Scientist: The target is a TonB family C-terminal domain from Enterobacterales: MSGHQGWQSEVHQRIAKTKRYPRAALRYRSTGVSHIKVVLDSRGQVIAASLLNSSGTKILDKEALATISRAAPFPTPPETLLVDGRVEFIAPIVFDTTSI

The starting nanobody, numbered sequentially along its chain: QVQLVESGGGLVQPGGSLRLSCAASGFILSDNIMNWYRQVPGQGLEWVTSIFPSGKTRYADSVKGRFTVSRDNPKSTVSLQMNSLKPEDTGVYYCMAIGLSQGDLTHWGQGTQVTVSS

A model of the two together, with the target as the first chain:
Amino acid sequence: MSGHQGWQSEVHQRIAKTKRYPRAALRYRSTGVSHIKVVLDSRGQVIAASLLNSSGTKILDKEALATISRAAPFPTPPETLLVDGRVEFIAPIVFDTTSI
Amino acid sequence: QVQLVESGGGLVQPGGSLRLSCAASGFILSDNIMNWYRQVPGQGLEWVTSIFPSGKTRYADSVKGRFTVSRDNPKSTVSLQMNSLKPEDTGVYYCMAIGLSQGDLTHWGQGTQVTVSS
């Protein structure tokens, strides 16, 4: 339990640390959440990343995908999470202000 | 310890209704985007709906007009009213919280089964 929670926490912290609010999105006060489906290999490298649900804004969605790429490699997934050497998870990439 | 517990699932006939509940403990609900996802048999995990701290809601196209998400911050609960249920709504429904003041950390519940079948 704590191992899975710990790994998930590290993954989300790395994403949050890596994401950037695009200047154009800030200028227009665009906000939203891009839901990205991420597949990692056993070493934390990104095999696939796809937009599961749009934030409503292409600029934010593009940055969300770029954030996943820049954050690689992720912390090594626990072996118990791997299926055929891979782990799949949903990464919500939040671009939020109090206006949402 | 952070915990989300879903309830309210069950067996219902097509056209019926169910109301799911998500009880949160160990964190302040009002600082979170609350989400419902579902795991459909033979398919991947699917986003269903989100409710933001502001009260703004978003819905997947497949459920718009049939599902309504709401939150009760004092009671630390989120609800999903599901009307006009279809067999394709069958799945395990998960509540998920995104902690906006905690580095967008996510917490998942264990799920509640919804079965729409005659």
């Amino acid at each position: 339990m704590s191992g899975h929670q710990g790994w998930q926490s590290e993954v989300h912290q790395r994403i949050a640390k890596t994401k950037r609010y695009p200047r154009a999105a800030l200028r227009y006060r665009s906000t939203g959440v891009s839901h990205i489906k991420v597949v990692l290999d056993s070493r934390g490298q990104v095999i696939a990343a796809s937009l599961l649900n749009s934030s409503g804004t292409k600029i934010l969605d593009k940055e969300a995908l770029a954030t996943i790429s820049r954050a690689a490699p992720f912390p090594t997934p626990p072996e118990t999470l791997l299926v055929d050497g891979r782990v799949e998870f949903i990464a919500p990439i939040v671009f939020d202000t109090t206006s949402i | 310890q952070v915990q989300l517990v879903e309830s309210g699932g069950g067996l219902v006939q097509p056209g019926g209704s169910l109301r799911l509940s998500c009880a949160a403990s160990g964190f302040i609900l009002s600082d979170n985007i609350m989400n419902w996802y579902r795991q459909v048999p033979g398919q991947g995990l699917e986003w269903v709906t989100s409710i933001f701290p502001s009260g703004k809601t978003r819905y997947a196209d497949s459920v718009k007009g049939r599902f309504t998400v709401s939150r009760d911050n004092p009671k630390s609960t989120v609800s999903l009213q599901m009307n006009s249920l279809k067999p394709e709504d069958t799945g395990v429904y998960y509540c998920m919280a995104i902690g906006l003041s905690q580095g967008d950390l996510t917490h998942w519940g264990q799920g509640t089964q919804v079965t729409v079948s005659s």

Colleague: All structures and changes in binding here are computed, not measured.

Scientist: The first candidate is G103V+L105E+T106L, in CDR3. The binder's Gly103 grazes the target's His12 and Ala16, Leu105 rests on Ser9, and Thr106 hydrogen-bonds to His12 and touches Pro92. What happens?

Colleague: It is predicted to bind far more weakly, with no reliable pose. Leucine cannot make threonine's side-chain hydrogen bond, but no single substitution can be blamed.

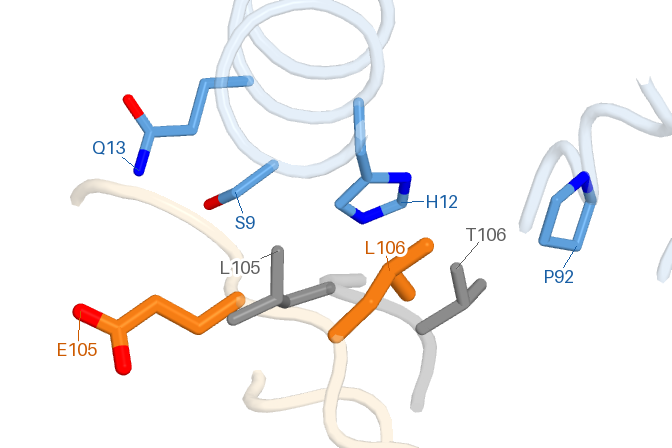
T106L and L105E near target Ser9, His12, Gln13 and Pro92, with old side chains gray, new ones orange and target residues blue. Here and below, any dashes link polar atoms that lie close in one sampled model; a bond that most other predictions lack is treated as absent in the text.

Scientist: And D104L? Asp104, in CDR3, forms a salt bridge with target Lys19 and touches Val94.

Colleague: The calculation strongly disfavors it and finds no convincing complex. A bulky hydrophobic group may fit poorly beside that charged lysine.

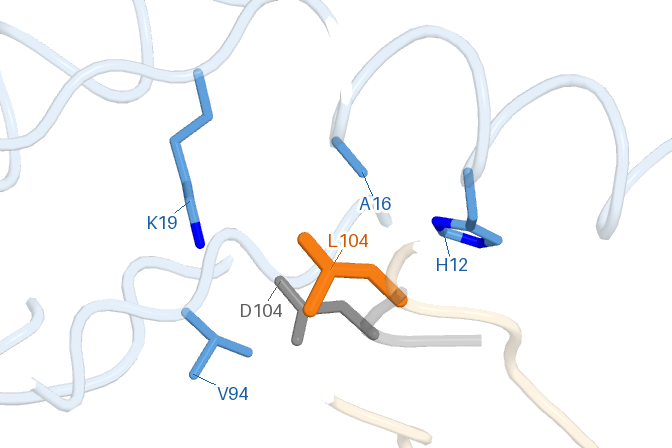
D104L with target His12, Ala16, Lys19 and Val94.

Scientist: What about L105Y, where leucine lies against the target's helical Ser9?

Colleague: That is predicted to impair binding. Tyrosine still touches Ser9, but its ring may be too large to sit comfortably there.

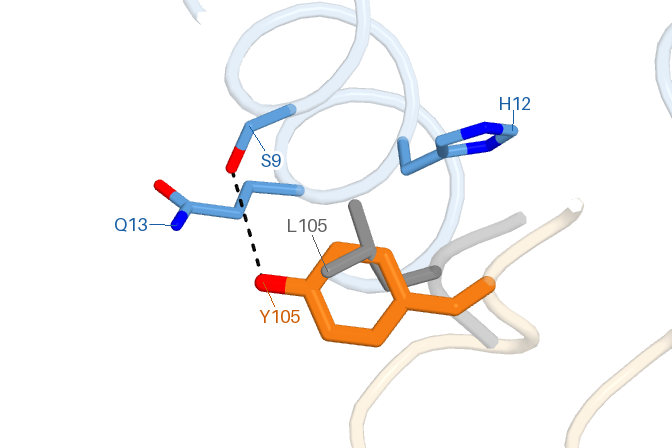
L105Y with target Ser9, His12 and Gln13.

Scientist: L100M changes a CDR3 leucine that lies on Val94, in a target strand.

Colleague: It is predicted to be neutral, so leucine stays. Methionine touches target Asp96 instead, perhaps trading one contact for a comparable one.

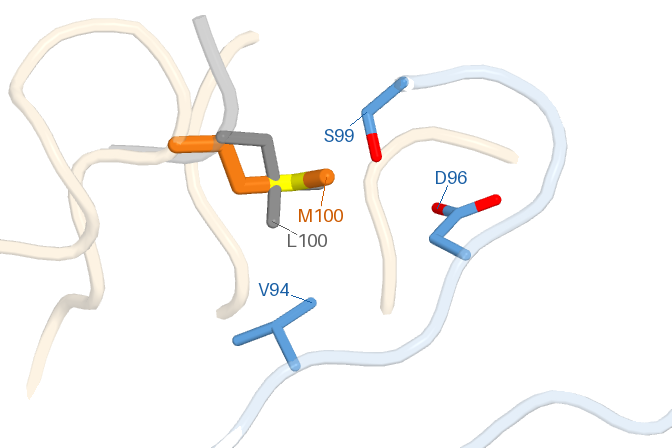
L100M with target Val94, Asp96 and Ser99.

Scientist: Ile33, in CDR1, also meets target Val94. How does I33L fare?

Colleague: Weaker binding is predicted. Leucine keeps Val94, but the pose shifts. The binder's Trp108 and Gly109 reach target Gln5, while framework Tyr37 loses its hydrogen bond to His35, and both Tyr37 and Leu45 leave Ile90. Those losses probably outweigh the gains.

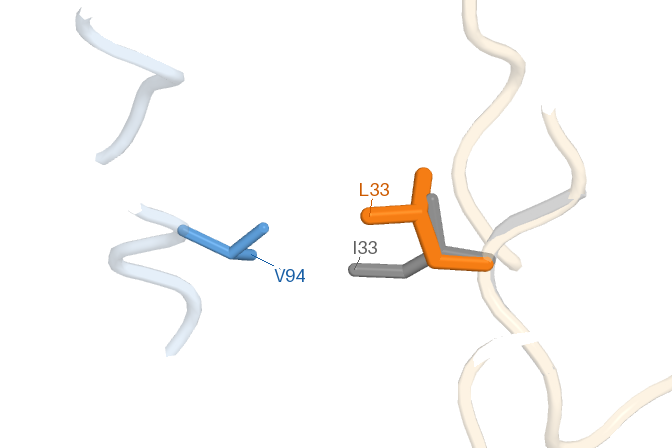
I33L near target Val94, with the old binder laid onto the new pose.

Scientist: Consider F52W+L100T+L105N. Phe52, in CDR2, contacts target Val33, and the leucines meet Val94 and Ser9.

Colleague: It is predicted to be strongly deleterious, with no trustworthy pose. Enlarging the ring, making the leucines polar, or both could be responsible.

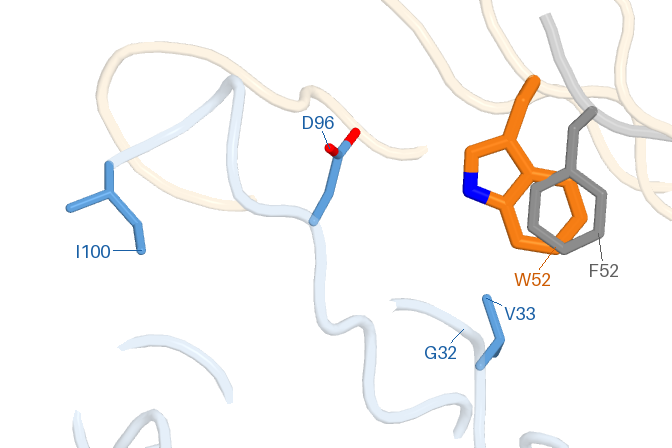
F52W with target Gly32, Val33, Asp96 and Ile100.

Scientist: What does K56M do? This CDR2 lysine has no lasting contact with the target.

Colleague: It is predicted to bind more tightly and becomes the current lead. Methionine reaches the target's Ile100, plausibly a better partner for a nonpolar side chain than a charged one. The binder's Phe52 also gains Thr97, while Ile33 loses Val94.

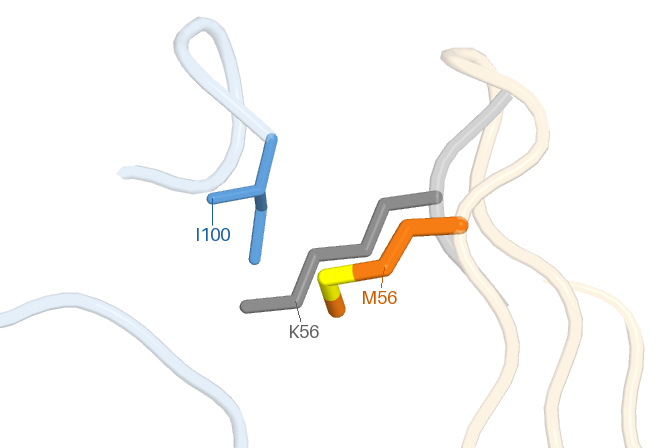
K56M with target Ile100.

Scientist: On that lead comes S54I+I98Q+T106L. Ser54, in CDR2, hydrogen-bonds to the backbone of target Ile100, and CDR3's Ile98 and Thr106 lie against Pro92.

Colleague: A large loss of binding is predicted, and no pose is dependable. Removing the serine hydroxyl or putting a polar group against proline might contribute, but their effects are inseparable here.

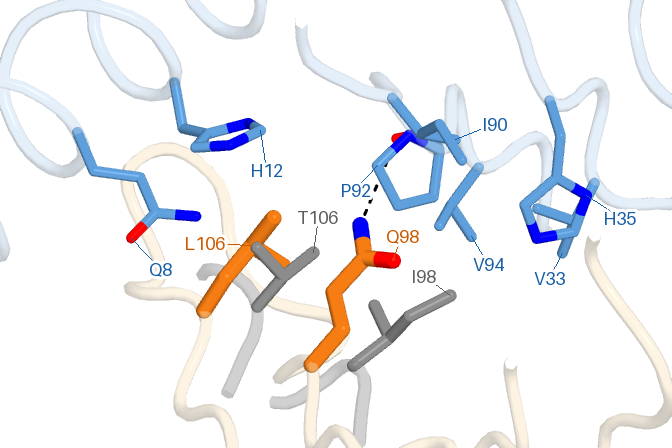
T106L and I98Q with target residues including His12, His35, Pro92 and Val94.

Scientist: And N35G+G103F+L105P? Asn35, in CDR1, brushes target His35, Gly103 brushes His12, and Leu105 now spans Gln8, Ser9 and His12.

Colleague: This is heavily disfavored by the calculation, which yields no credible pose. Phenylalanine could crowd the helix or proline could distort CDR3, though neither is tested alone.

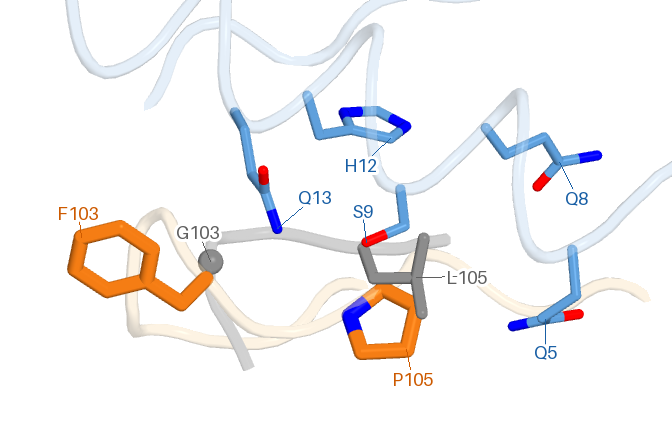
L105P and G103F laid onto the earlier pose, near target Gln8, Ser9, His12 and Gln13.

Scientist: What about G103N, at that same glycine skimming target His12?

Colleague: It is predicted to improve binding, so the current lead now carries K56M+G103N. Asparagine settles against His12, Gln13 and Ala16, although the binder's Phe52 loses Thr97. Its neutral amide likely fills space on this partly polar helix face.

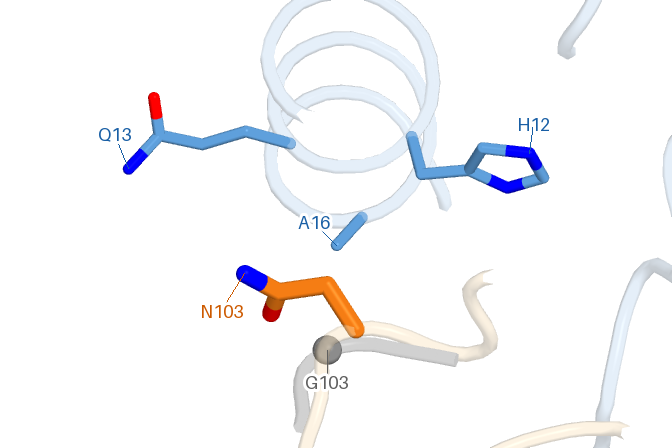
G103N with target His12, Gln13 and Ala16.

Scientist: Q102D+N103G+L105S is all in CDR3. Gln102 has no persistent partner, Asn103 holds those helix contacts, and Leu105 touches target Gln8 and His12.

Colleague: Binding is predicted to be much weaker, without a reliable pose. Shrinking both helix-facing side chains probably removes useful packing, though the added charge may matter too.

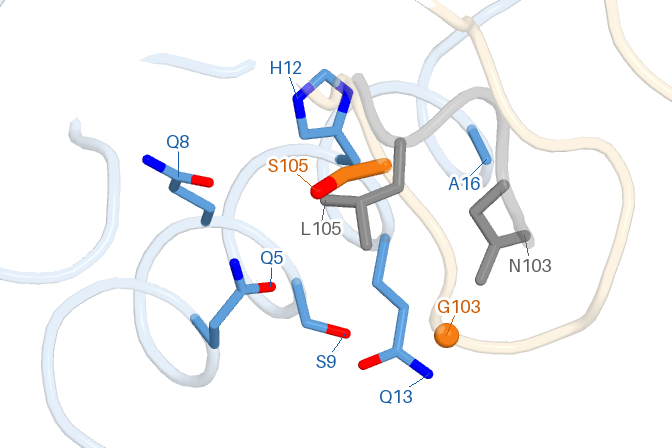
L105S and N103G laid onto the earlier pose, near target Gln8, His12, Gln13 and Ala16.

Scientist: How about T106P? In the current lead, Thr106 rests on target Pro92.

Colleague: It is predicted to be deleterious. Proline touches both His12 and Pro92, and the binder's Ile33 gains Val33 while Gln102 gains Ala16 and a hydrogen bond to Lys19. However, Phe52 loses Val33, Leu100 loses Val94 and Asn103 loses His12. The rigid ring may reshape the loop at their expense.

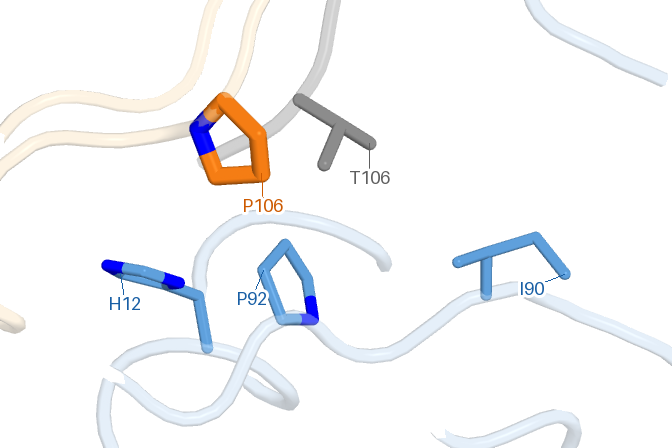
T106P with target His12, Ile90 and Pro92.

Scientist: Take N103V+D104E+L105Y. Asn103 and Leu105 lie along the target helix. Asp104 pairs with Lys19, touches Val94 and hydrogen-bonds through its backbone to His12.

Colleague: The calculation strongly disfavors it and gives no convincing pose. Tyrosine at 105 is already unfavorable alone, but the other substitutions may share the blame.

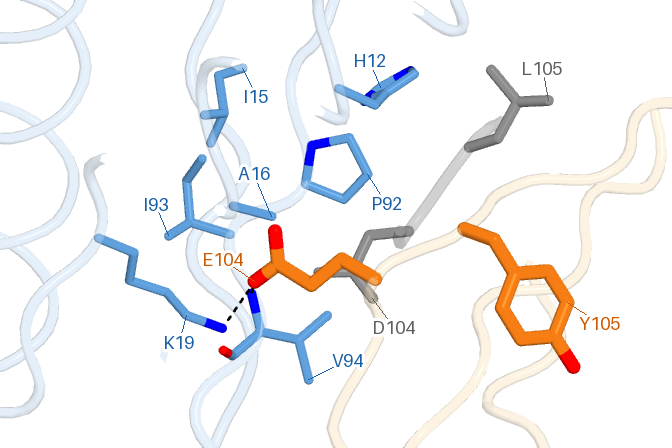
D104E and L105Y with target residues including His12, Ala16, Lys19 and Val94.

Scientist: N103D keeps the shape of the asparagine against target His12, Gln13 and Ala16. What is the result?

Colleague: It is predicted to impair binding severely, leaving no dependable pose. A negative charge may be costly to bury against this helix.

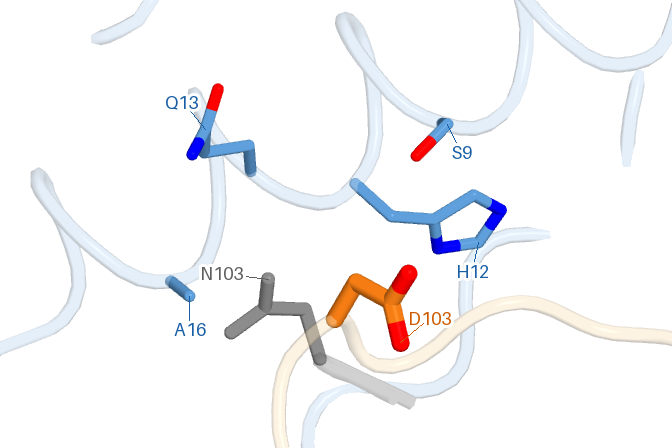
N103D laid onto the earlier pose, near target His12, Gln13 and Ala16.

Scientist: And L100G, at the binder leucine covering target Val94?

Colleague: Far weaker binding is predicted, with no credible complex. Since methionine is tolerated, this position probably needs nonpolar bulk, and glycine may also loosen the loop.

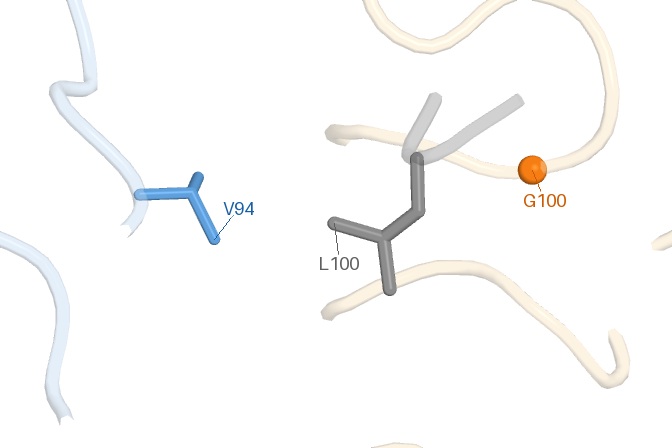
L100G laid onto the earlier pose, near target Val94.

Scientist: N103S puts a smaller polar group where asparagine meets target His12, Gln13 and Ala16.

Colleague: It is predicted to be strongly deleterious, and the pose is uncertain. Serine may be too short to make that packing, but the contacts do not explain why the loss is so large when earlier leads manage with glycine.

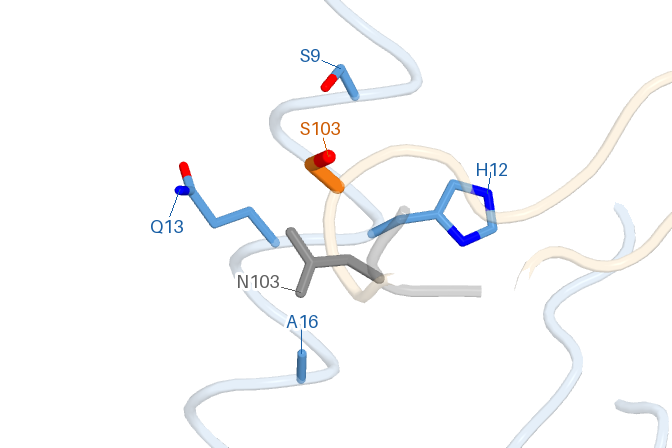
N103S laid onto the earlier pose, near target His12, Gln13 and Ala16.

Scientist: What does L105Y do in the current lead, where leucine touches target Gln8 and His12?

Colleague: Here it is predicted to bind far more weakly, with no reliable pose. The penalty exceeds that in the starting design, perhaps because the loop now leaves less room for a ring.

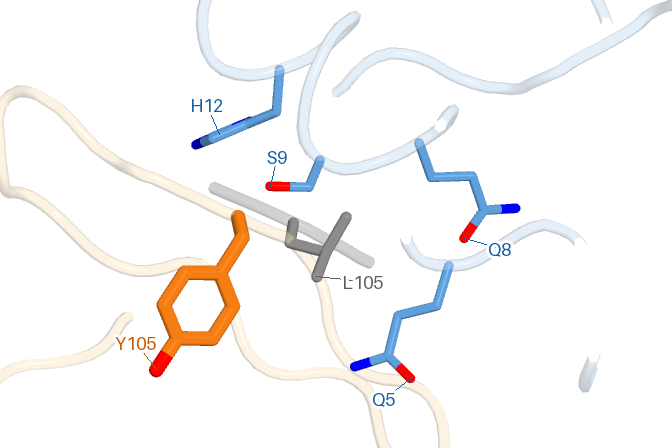
L105Y with target Gln5, Gln8, Ser9 and His12.

Scientist: Then there is S101R+Q102E+D104G, in CDR3. Ser101 and Gln102 have no regular partners, while Asp104 contacts target His12, Lys19 and Val94.

Colleague: It is predicted to be beneficial and becomes the current lead. Arg101 finds no stable partner, and Glu102 only brushes His12. Gly104 keeps the backbone hydrogen bond to His12 but gives up Lys19 and Val94, and the binder's Ile33 gains Val33. The salt bridge is therefore dispensable in this setting. Glycine may let the loop settle better, but no substitution can be credited individually.

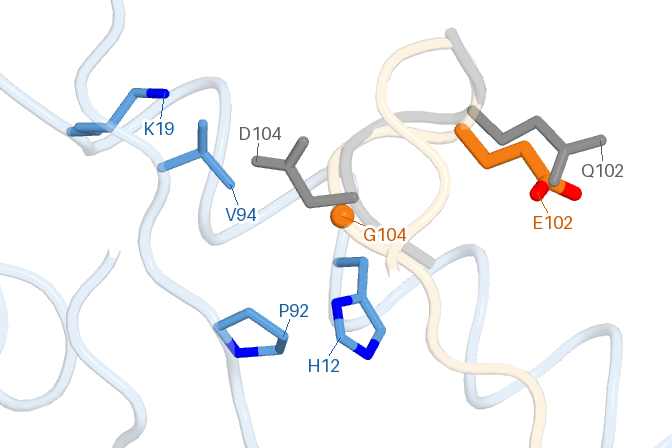
D104G and Q102E with target His12, Lys19, Pro92 and Val94.

Scientist: Which design is best overall?

Colleague: The one carrying K56M+S101R+Q102E+G103N+D104G, which has a confidently modelled interface and is predicted to bind far more tightly than the start: QVQLVESGGGLVQPGGSLRLSCAASGFILSDNIMNWYRQVPGQGLEWVTSIFPSGMTRYADSVKGRFTVSRDNPKSTVSLQMNSLKPEDTGVYYCMAIGLRENGLTHWGQGTQVTVSS

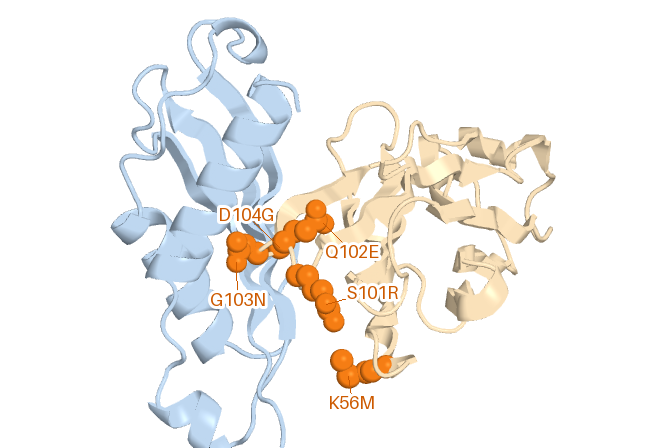
The whole final complex, with the target pale blue, the binder pale orange and side chains that differ from the start as orange spheres.

Scientist: So what does this target want from a binder?

Colleague: On the target's strands, the predictions favor mostly nonpolar and aromatic cover. The binder's Ile33 and Phe52 meet Val33, Ile98 meets His35 and Pro92, Leu100 meets Val94, and Thr106 meets Pro92. In the framework, Tyr37 hydrogen-bonds to His35 and shares Ile90 with Trp108, while Trp47 lies against Asn53. Methionine is favored over lysine at binder position 56, although its contact with target Ile100 is not evident in the final model.

Along the target's helix, they favor the neutral amide of Asn103 against His12, Gln13 and Ala16, a backbone hydrogen bond from position 104 to His12, and Leu105 against Gln8 and His12. In the binder, they disfavor leucine at 33 or 104, glycine at 100, aspartate or serine at 103, tyrosine at 105 and proline at 106.